# Side-chain replacements in an antibody Fv directed at an ACT domain-containing protein

The target is an ACT domain-containing protein from Micrococcales.

Target sequence: MAVLYHIRVVGPERDLGGLGDFADIVAAPTGDGAILSCEVPDASGLTGVVALLCDLGVDIAELQAVTGRS

Starting Fv, numbered sequentially along each chain: VH: QVQLQQSGAELARPGASVKLSCKASGYIFDLSILQWLKQRPGQGLEWIGAIFPSFGRAKFTQKFKDKATLTADKSSTTAYMQLSSLASEDSAVYYCARVSESQGRPAYWGQGTTLTVSS VL: QAVVTQESALTTSPGETVTLTCRSSTGAITTGYSVNWVQEKPDHLFTGLIGGTSNRLPGVPARFSGSLIGDKAALIITGAQTEDEAIYFCALERNHRLVFGGGTKLTVL

Here is the predicted structure of the unmutated complex.
Amino acid sequence: MAVLYHIRVVGPERDLGGLGDFADIVAAPTGDGAILSCEVPDASGLTGVVALLCDLGVDIAELQAVTGRS
Amino acid sequence: QVQLQQSGAELARPGASVKLSCKASGYIFDLSILQWLKQRPGQGLEWIGAIFPSFGRAKFTQKFKDKATLTADKSSTTAYMQLSSLASEDSAVYYCARVSESQGRPAYWGQGTTLTVSS
Amino acid sequence: QAVVTQESALTTSPGETVTLTCRSSTGAITTGYSVNWVQEKPDHLFTGLIGGTSNRLPGVPARFSGSLIGDKAALIITGAQTEDEAIYFCALERNHRLVFGGGTKLTVL
Repeated sequence: MAVLYHIRVVGPERDLGGLGDFADIVAAPTGDGAILSCEVPDASGLTGVVALLCDLGVDIAELQAVTGRS
Repeated sequence: QVQLQQSGAELARPGASVKLSCKASGYIFDLSILQWLKQRPGQGLEWIGAIFPSFGRAKFTQKFKDKATLTADKSSTTAYMQLSSLASEDSAVYYCARVSESQGRPAYWGQGTTLTVSS
Repeated sequence: QAVVTQESALTTSPGETVTLTCRSSTGAITTGYSVNWVQEKPDHLFTGLIGGTSNRLPGVPARFSGSLIGDKAALIITGAQTEDEAIYFCALERNHRLVFGGGTKLTVL
């Protein structure tokens, strides 16, 4: 079962557009970074997304599971 | 220590398919994108594509999107590349590699797999 | 889609400093790219030298360094040695996609 996460990143401008090639991530820019919406199939998927972000050198400010639609 | 151990040399006939393997060890396989490269004799390196084992998702150059299929088996920490509809231009040395990212993580290359397609 | 250009050939002498360059058709190579430098020796022996534009990889001799210079990326060999005769590729990495240059043949005489 996939879980939706919102991840707020901050820091210098990064090209986040290519993350969707390798993970279920959509980025929306903010004034000081971006909000990422990512759908992960399991805990390994979440760890993988964090690893990709760390490789890009962005700082993760918030990470929240989006719970409870049905 | 990181190792990328590739499968042995392949000899194939035109029109066949082949599946090359790349066994990873010494790092967390799921968390790193793995690259695949081609080198024909006397030519430079071509990027075929890459796979992120955590999601099993792959991206290819346009040239290879109908030629190559990338998969990853997380339990055996092994990545695979299948090449289909083989032709003489597919004869090359193929590499799997984990190249350095913007954070400067160490890059590692497999030893290469030679594919020969002969009629 | 970037085209990555390198010098086709350079000649140097033992003990000399030589700079190999890597240039993108899309403009300046900025910090949004990760530049990788790879050495090819005979029999398809590939060795990673530099990753992340300037980070020397483990086991690579200290004479190899990488940087951005102006609009280009550079591999600098300080005090070239005869065993450095090889083909050197740069690769621009962005979003885990790579574009390789055509390679520079370095001759050390």

Every structure and effect described here is computed rather than measured.

## 1. Heavy Ser102Gly + Arg105Pro

In CDR-H3 of the starting Fv, the first parent, heavy Ser102 grazes target Asp55 and heavy Arg105 forms a salt bridge with it. Replacing both seems to hurt predicted binding. The design cannot be placed reliably on the target; lost charge or an altered loop shape could be responsible.

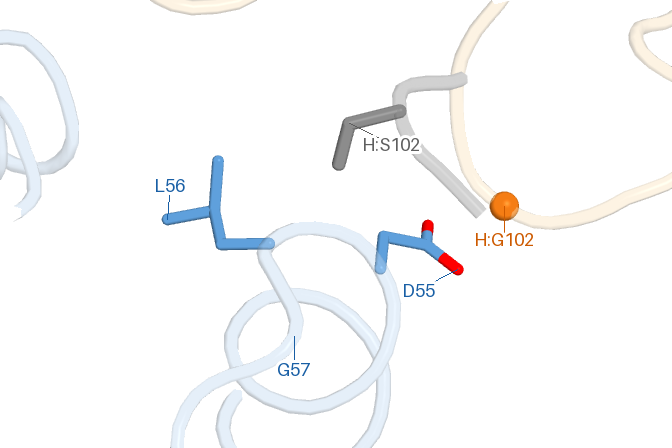
Heavy Ser102Gly overlaid on the parent's pose, with the old side chain gray, the new residue orange and target Asp55, Leu56 and Gly57 blue. These views use one predicted model apiece and draw its polar contacts as dashes; the text follows the consensus of the predictions, so the two can differ.

## 2. Heavy Ile33Val + Phe55Leu

Heavy Ile33 rests against target Phe22 and Leu52, while heavy Phe55 lies among target Ala23, Asp24, Val40, Gly45 and Val49. The predicted outcome of shrinking both is a loss of binding. No dependable pose emerges, but smaller side chains plausibly fill this largely nonpolar surface less well.

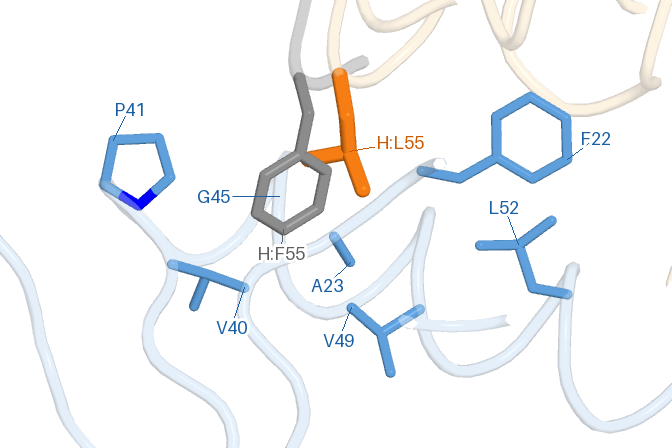
Heavy Phe55Leu with target Phe22, Ala23, Val40, Gly45 and Val49.

## 3. Heavy Asp30Glu

Heavy Asp30, in CDR-H1, only brushes target Ser44. The glutamate design is predicted to perform on par with the parent and is not retained. The longer acid makes the same marginal contact, suggesting a peripheral position.

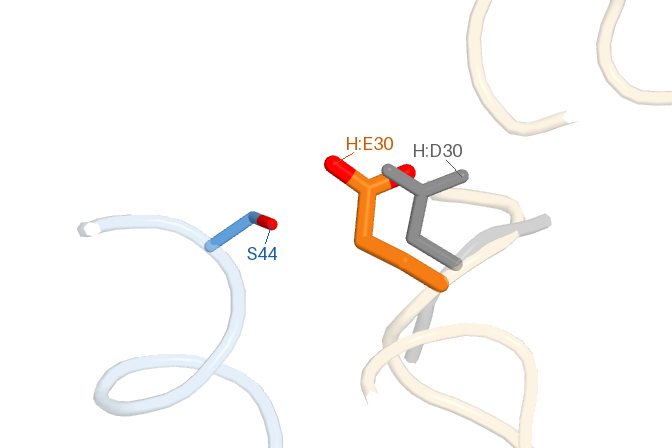
Heavy Asp30Glu beside target Ser44.

## 4. Heavy Ile33Pro

Proline replaces the CDR-H1 isoleucine that contacts target Phe22 and Leu52. All told, this design is expected to bind far more weakly. Its placement is uncertain, but proline removes a backbone NH and restricts the chain, so it may distort the loop as well as sacrifice hydrophobic contact.

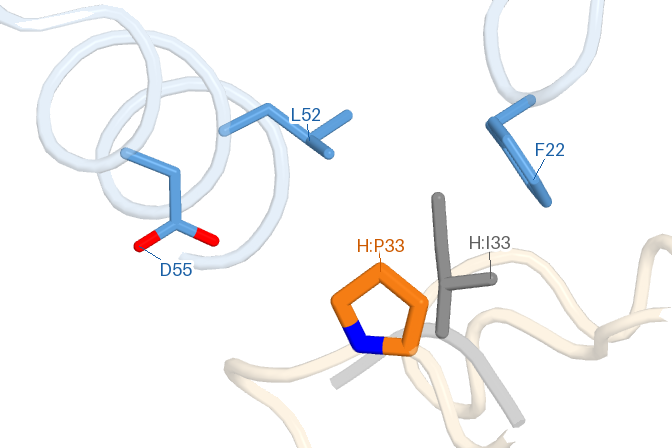
Heavy Ile33Pro with target Phe22, Leu52 and Asp55.

## 5. Light Arg94Lys

Light Arg94, in CDR-L3, forms a salt bridge with target Asp15. The replacement seems not to matter for predicted binding, and the parent stays. Lysine scarcely reaches that aspartate, while heavy Arg105 settles against target Asp55. Either the bridge contributes little or the new contact offsets its loss.

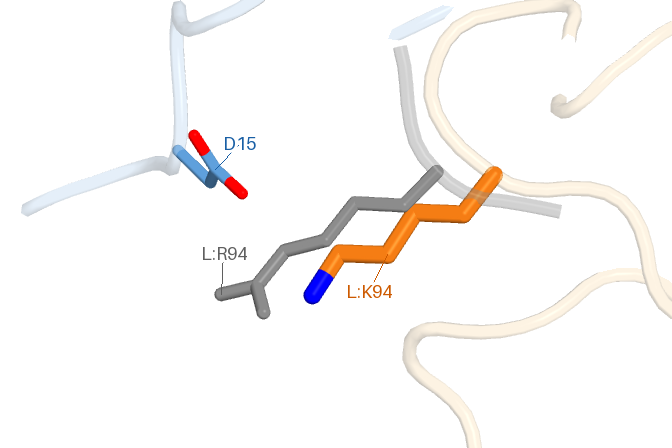
Light Arg94Lys beside target Asp15.

## 6. Heavy Ile33Val + Gln103Arg

Heavy Ile33 meets target Phe22 and Leu52, and heavy Gln103 skims target Cys54 and Asp55. The computed outcome is no real change in binding, so neither replacement is kept.

Valine retains only target Phe22, and arginine finds no stable partner. Heavy Ser54 and Arg57 lose hydrogen bonds to the target backbone, and heavy Phe55 leaves target Asp24. The apparent tolerance of valine hints that heavy Phe55Leu was the costlier part of design 2, although no design isolates it.

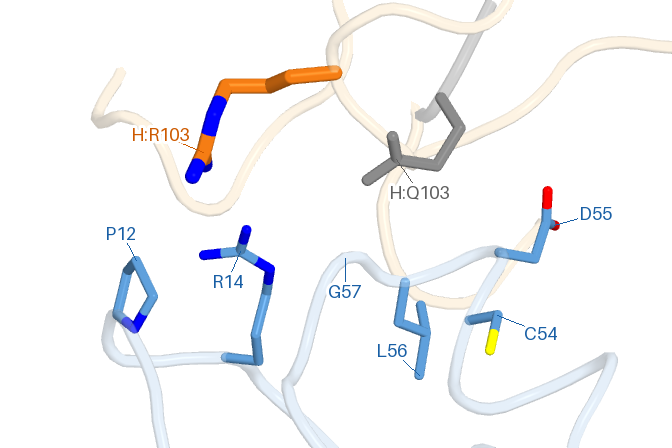
Heavy Gln103Arg with target Arg14, Cys54, Asp55 and Leu56.

## 7. Heavy Arg57His

Heavy Arg57, in CDR-H2, lies against target Asp21 and Phe22, hydrogen-bonds to the backbone of target Ala23 and pairs with target Asp24. The histidine design is modelled as performing level with the parent, which remains. Histidine contacts target Phe22 and Ala23 without those polar links, so packing may matter more here than charge.

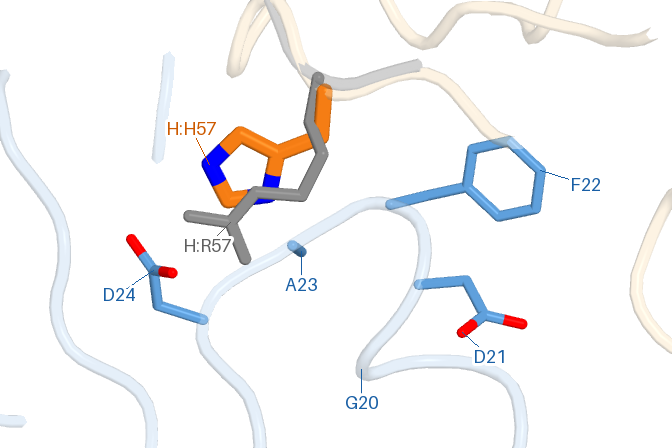
Heavy Arg57His with target Gly20 through Asp24.

## 8. Heavy Leu31Ile + Phe55Ile

Heavy Leu31 touches target Thr47, and heavy Phe55 covers the patch around target Ala23, Val40 and Val49. Overall, the design is predicted to bind much more weakly. No trustworthy pose is available. Isoleucine branches close to the backbone and may fit one or both sites poorly, but the two effects cannot be separated.

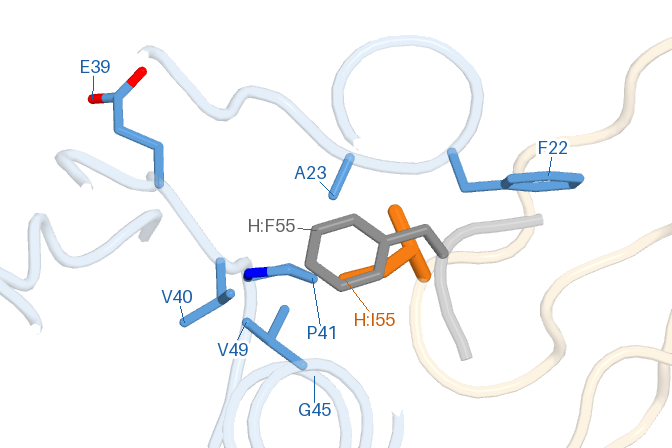
Heavy Phe55Ile with target Phe22, Ala23, Val40, Gly45 and Val49.

## 9. Heavy Ser32His + light Ser34Tyr

Neither serine, in CDR-H1 and CDR-L1 respectively, has a persistent target contact. Replacing both seems to help predicted binding greatly, and this design becomes the parent.

The pose shifts. Heavy His32 packs against and hydrogen-bonds to target Asp55, while light Tyr34 lies against target Arg14 and Asp15, hydrogen-bonding to the latter. Heavy Ile33 gains contact with target Asp55 and Leu56, and its backbone bonds to that aspartate. In exchange, heavy Ser54 releases target Ser44, and heavy Phe55 leaves target Asp24 and Gly45. Larger polar side chains probably reach acids that serine could not, though the credit belongs to the pair.

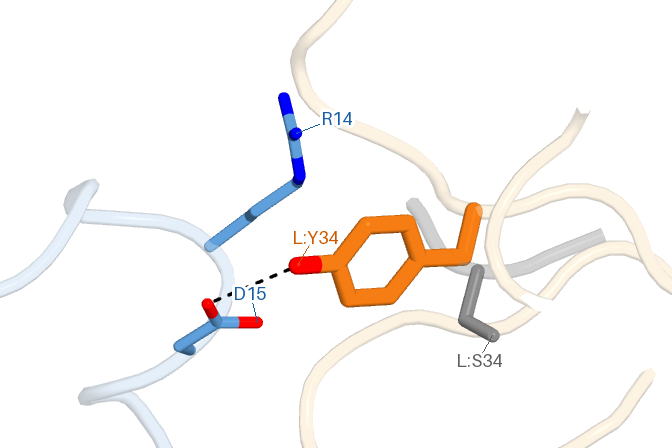
Light Ser34Tyr with target Arg14 and Asp15, the previous binder overlaid on the new pose.

## 10. Heavy Phe52Ala + light Asn95Gly

Heavy Phe52, in CDR-H2, nestles among target Phe22, Gly48, Ala51 and Leu52, while light Asn95 meets target Gly17. The predicted result is a loss of binding. Alanine keeps only target Phe22, glycine merely grazes target Arg14, and heavy Leu31 loses target Thr47. Removing the ring likely leaves a gap, although a more flexible CDR-L3 may also contribute.

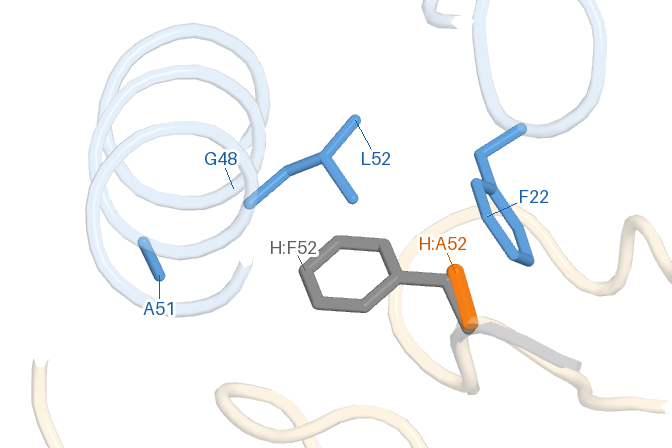
Heavy Phe52Ala with target Phe22, Gly48, Ala51 and Leu52.

## 11. Heavy Ile33Leu + light Tyr34Asn

Heavy Ile33 now contacts target Phe22, Leu52, Asp55 and Leu56, and light Tyr34 engages target Arg14 and Asp15. The design is predicted to outperform the parent and takes its place.

Leucine preserves the hydrophobic contacts and the backbone bond to target Asp55. Asparagine hydrogen-bonds to both target Arg14 and Asp15. Nearby, light Asn95 gains bonds to the backbone of target Arg14 and Gly17, and light His96 meets target Asp15. The compact amide may let CDR-L3 approach more closely, though leucine could share in the gain.

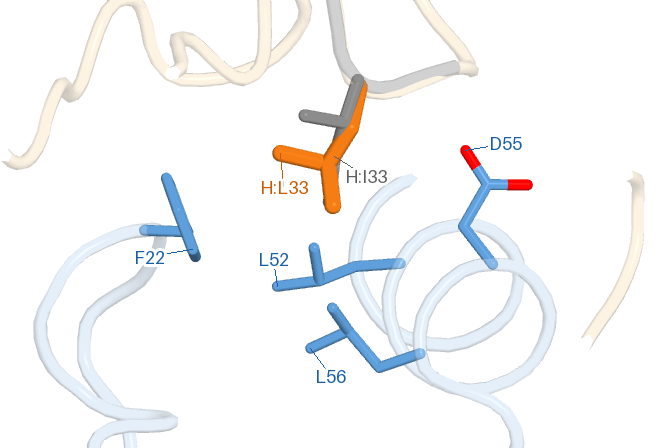
Heavy Ile33Leu with target Phe22, Leu52, Asp55 and Leu56.

## 12. Heavy Phe55Tyr + light Gly32Asp

Heavy Phe55 sits against target Ala23, Gly48 and Val49, and light Gly32 lightly touches target Arg14. On balance, the design is expected to bind more weakly.

Tyrosine trades target Gly48 for a hydrogen bond to the backbone of target Gly45, while aspartate forms no salt bridge with target Arg14. Heavy Arg57 gains contacts with target Asp21 and Ala23, but heavy Phe52 loses target Ala51 and light Asn95 loses its bond to target Gly17. The hydroxyl may disturb packing, or the added acid may be unfavorable.

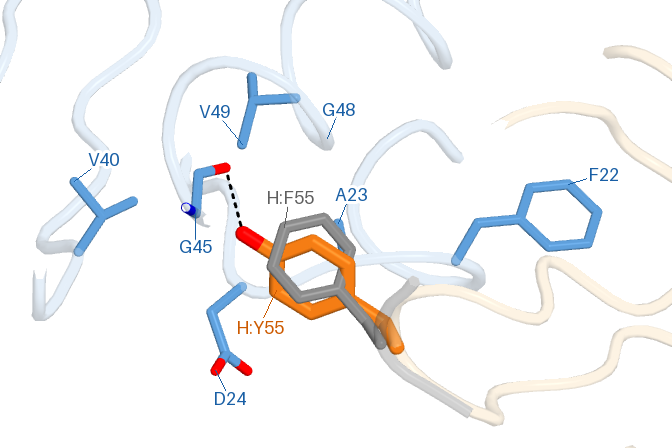
Heavy Phe55Tyr with target Ala23, Gly45, Gly48 and Val49.

## 13. Light Gly32Arg

Arginine replaces the CDR-L1 glycine at the fringe of target Arg14. This seems to help predicted binding, and the design becomes the parent. The contact remains just as faint, so it does not explain the gain. An effect on loop shape, or longer-range attraction to the acidic target, is possible.

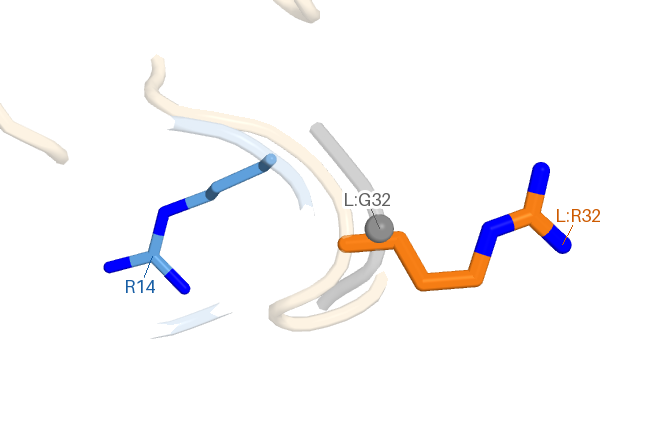
Light Gly32Arg beside target Arg14.

## 14. Heavy Ser102Met

Heavy Ser102 has no lasting target contact in this parent. The computed outcome of the replacement is a loss of binding. Methionine only skims target Asp55, Leu56 and Gly57, suggesting added bulk without a pocket to receive it.

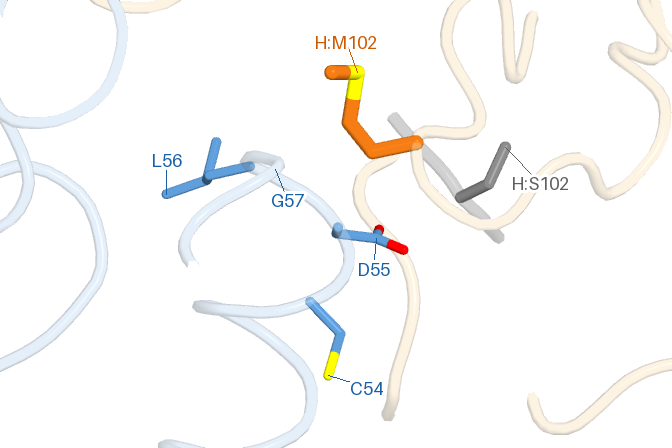
Heavy Ser102Met with target Cys54 through Gly57.

## 15. Heavy Gln103Glu + light Asn95Gln

Heavy Gln103 has no consistent partner, whereas light Asn95 bonds to the backbone of target Arg14 and Gly17. The design is predicted to perform worse than the parent.

Glutamate remains unengaged. Glutamine keeps the backbone link to target Arg14 and still touches target Gly17, but no longer bonds to it, and light His96 loses its bond to the backbone of target Asp15. The longer amide probably misaligns this network, though the new negative charge may also count.

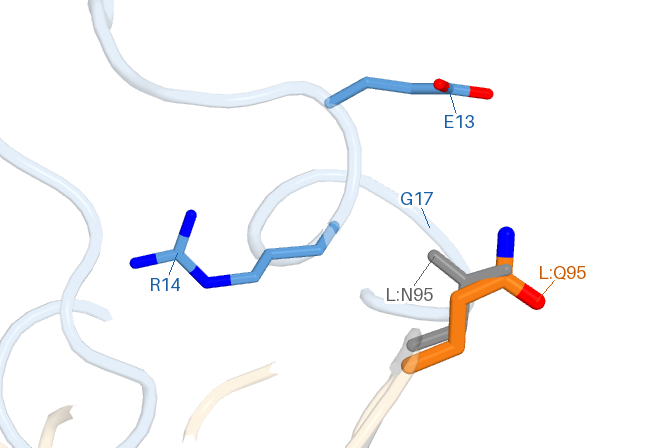
Light Asn95Gln with target Glu13, Arg14 and Gly17.

## The final design and what the predictions favor

Design 13 is the best overall, with far stronger predicted binding than the starting Fv and a confidently modelled interface. It carries heavy Ser32His + Ile33Leu and light Gly32Arg + Ser34Asn.

Final sequence: VH: QVQLQQSGAELARPGASVKLSCKASGYIFDLHLLQWLKQRPGQGLEWIGAIFPSFGRAKFTQKFKDKATLTADKSSTTAYMQLSSLASEDSAVYYCARVSESQGRPAYWGQGTTLTVSS VL: QAVVTQESALTTSPGETVTLTCRSSTGAITTRYNVNWVQEKPDHLFTGLIGGTSNRLPGVPARFSGSLIGDKAALIITGAQTEDEAIYFCALERNHRLVFGGGTKLTVL

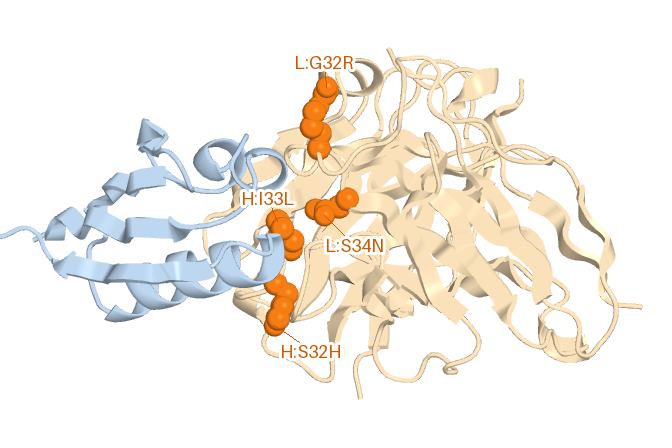
The final complex, with the target pale blue, the binder pale orange and side chains that differ from the start as orange spheres.

The predictions favor a hydrophobic center over target Phe22 and the helix bearing target Val49, Leu52 and Leu56. Heavy Leu33, Phe52 and Phe55 supply it, flanked by heavy Leu31.

Around that center, they favor hydrogen-bonding side chains of suitable reach: heavy His32 for target Asp55, light Asn34 for target Arg14 and Asp15, and light Asn95 and His96 for the neighboring target backbone. Arginine is preferred at light position 32, for reasons the contacts leave open. The salt bridges of heavy Arg57 and light Arg94 appear individually dispensable, at least in the starting pose.

The clearest thing to avoid is proline at heavy position 33, and methionine at heavy position 102 is also disfavored. Paired replacements argue, less directly, against altering heavy Phe52 or Phe55, shortening or lengthening light Asn95, and introducing new negative charge opposite this acidic target.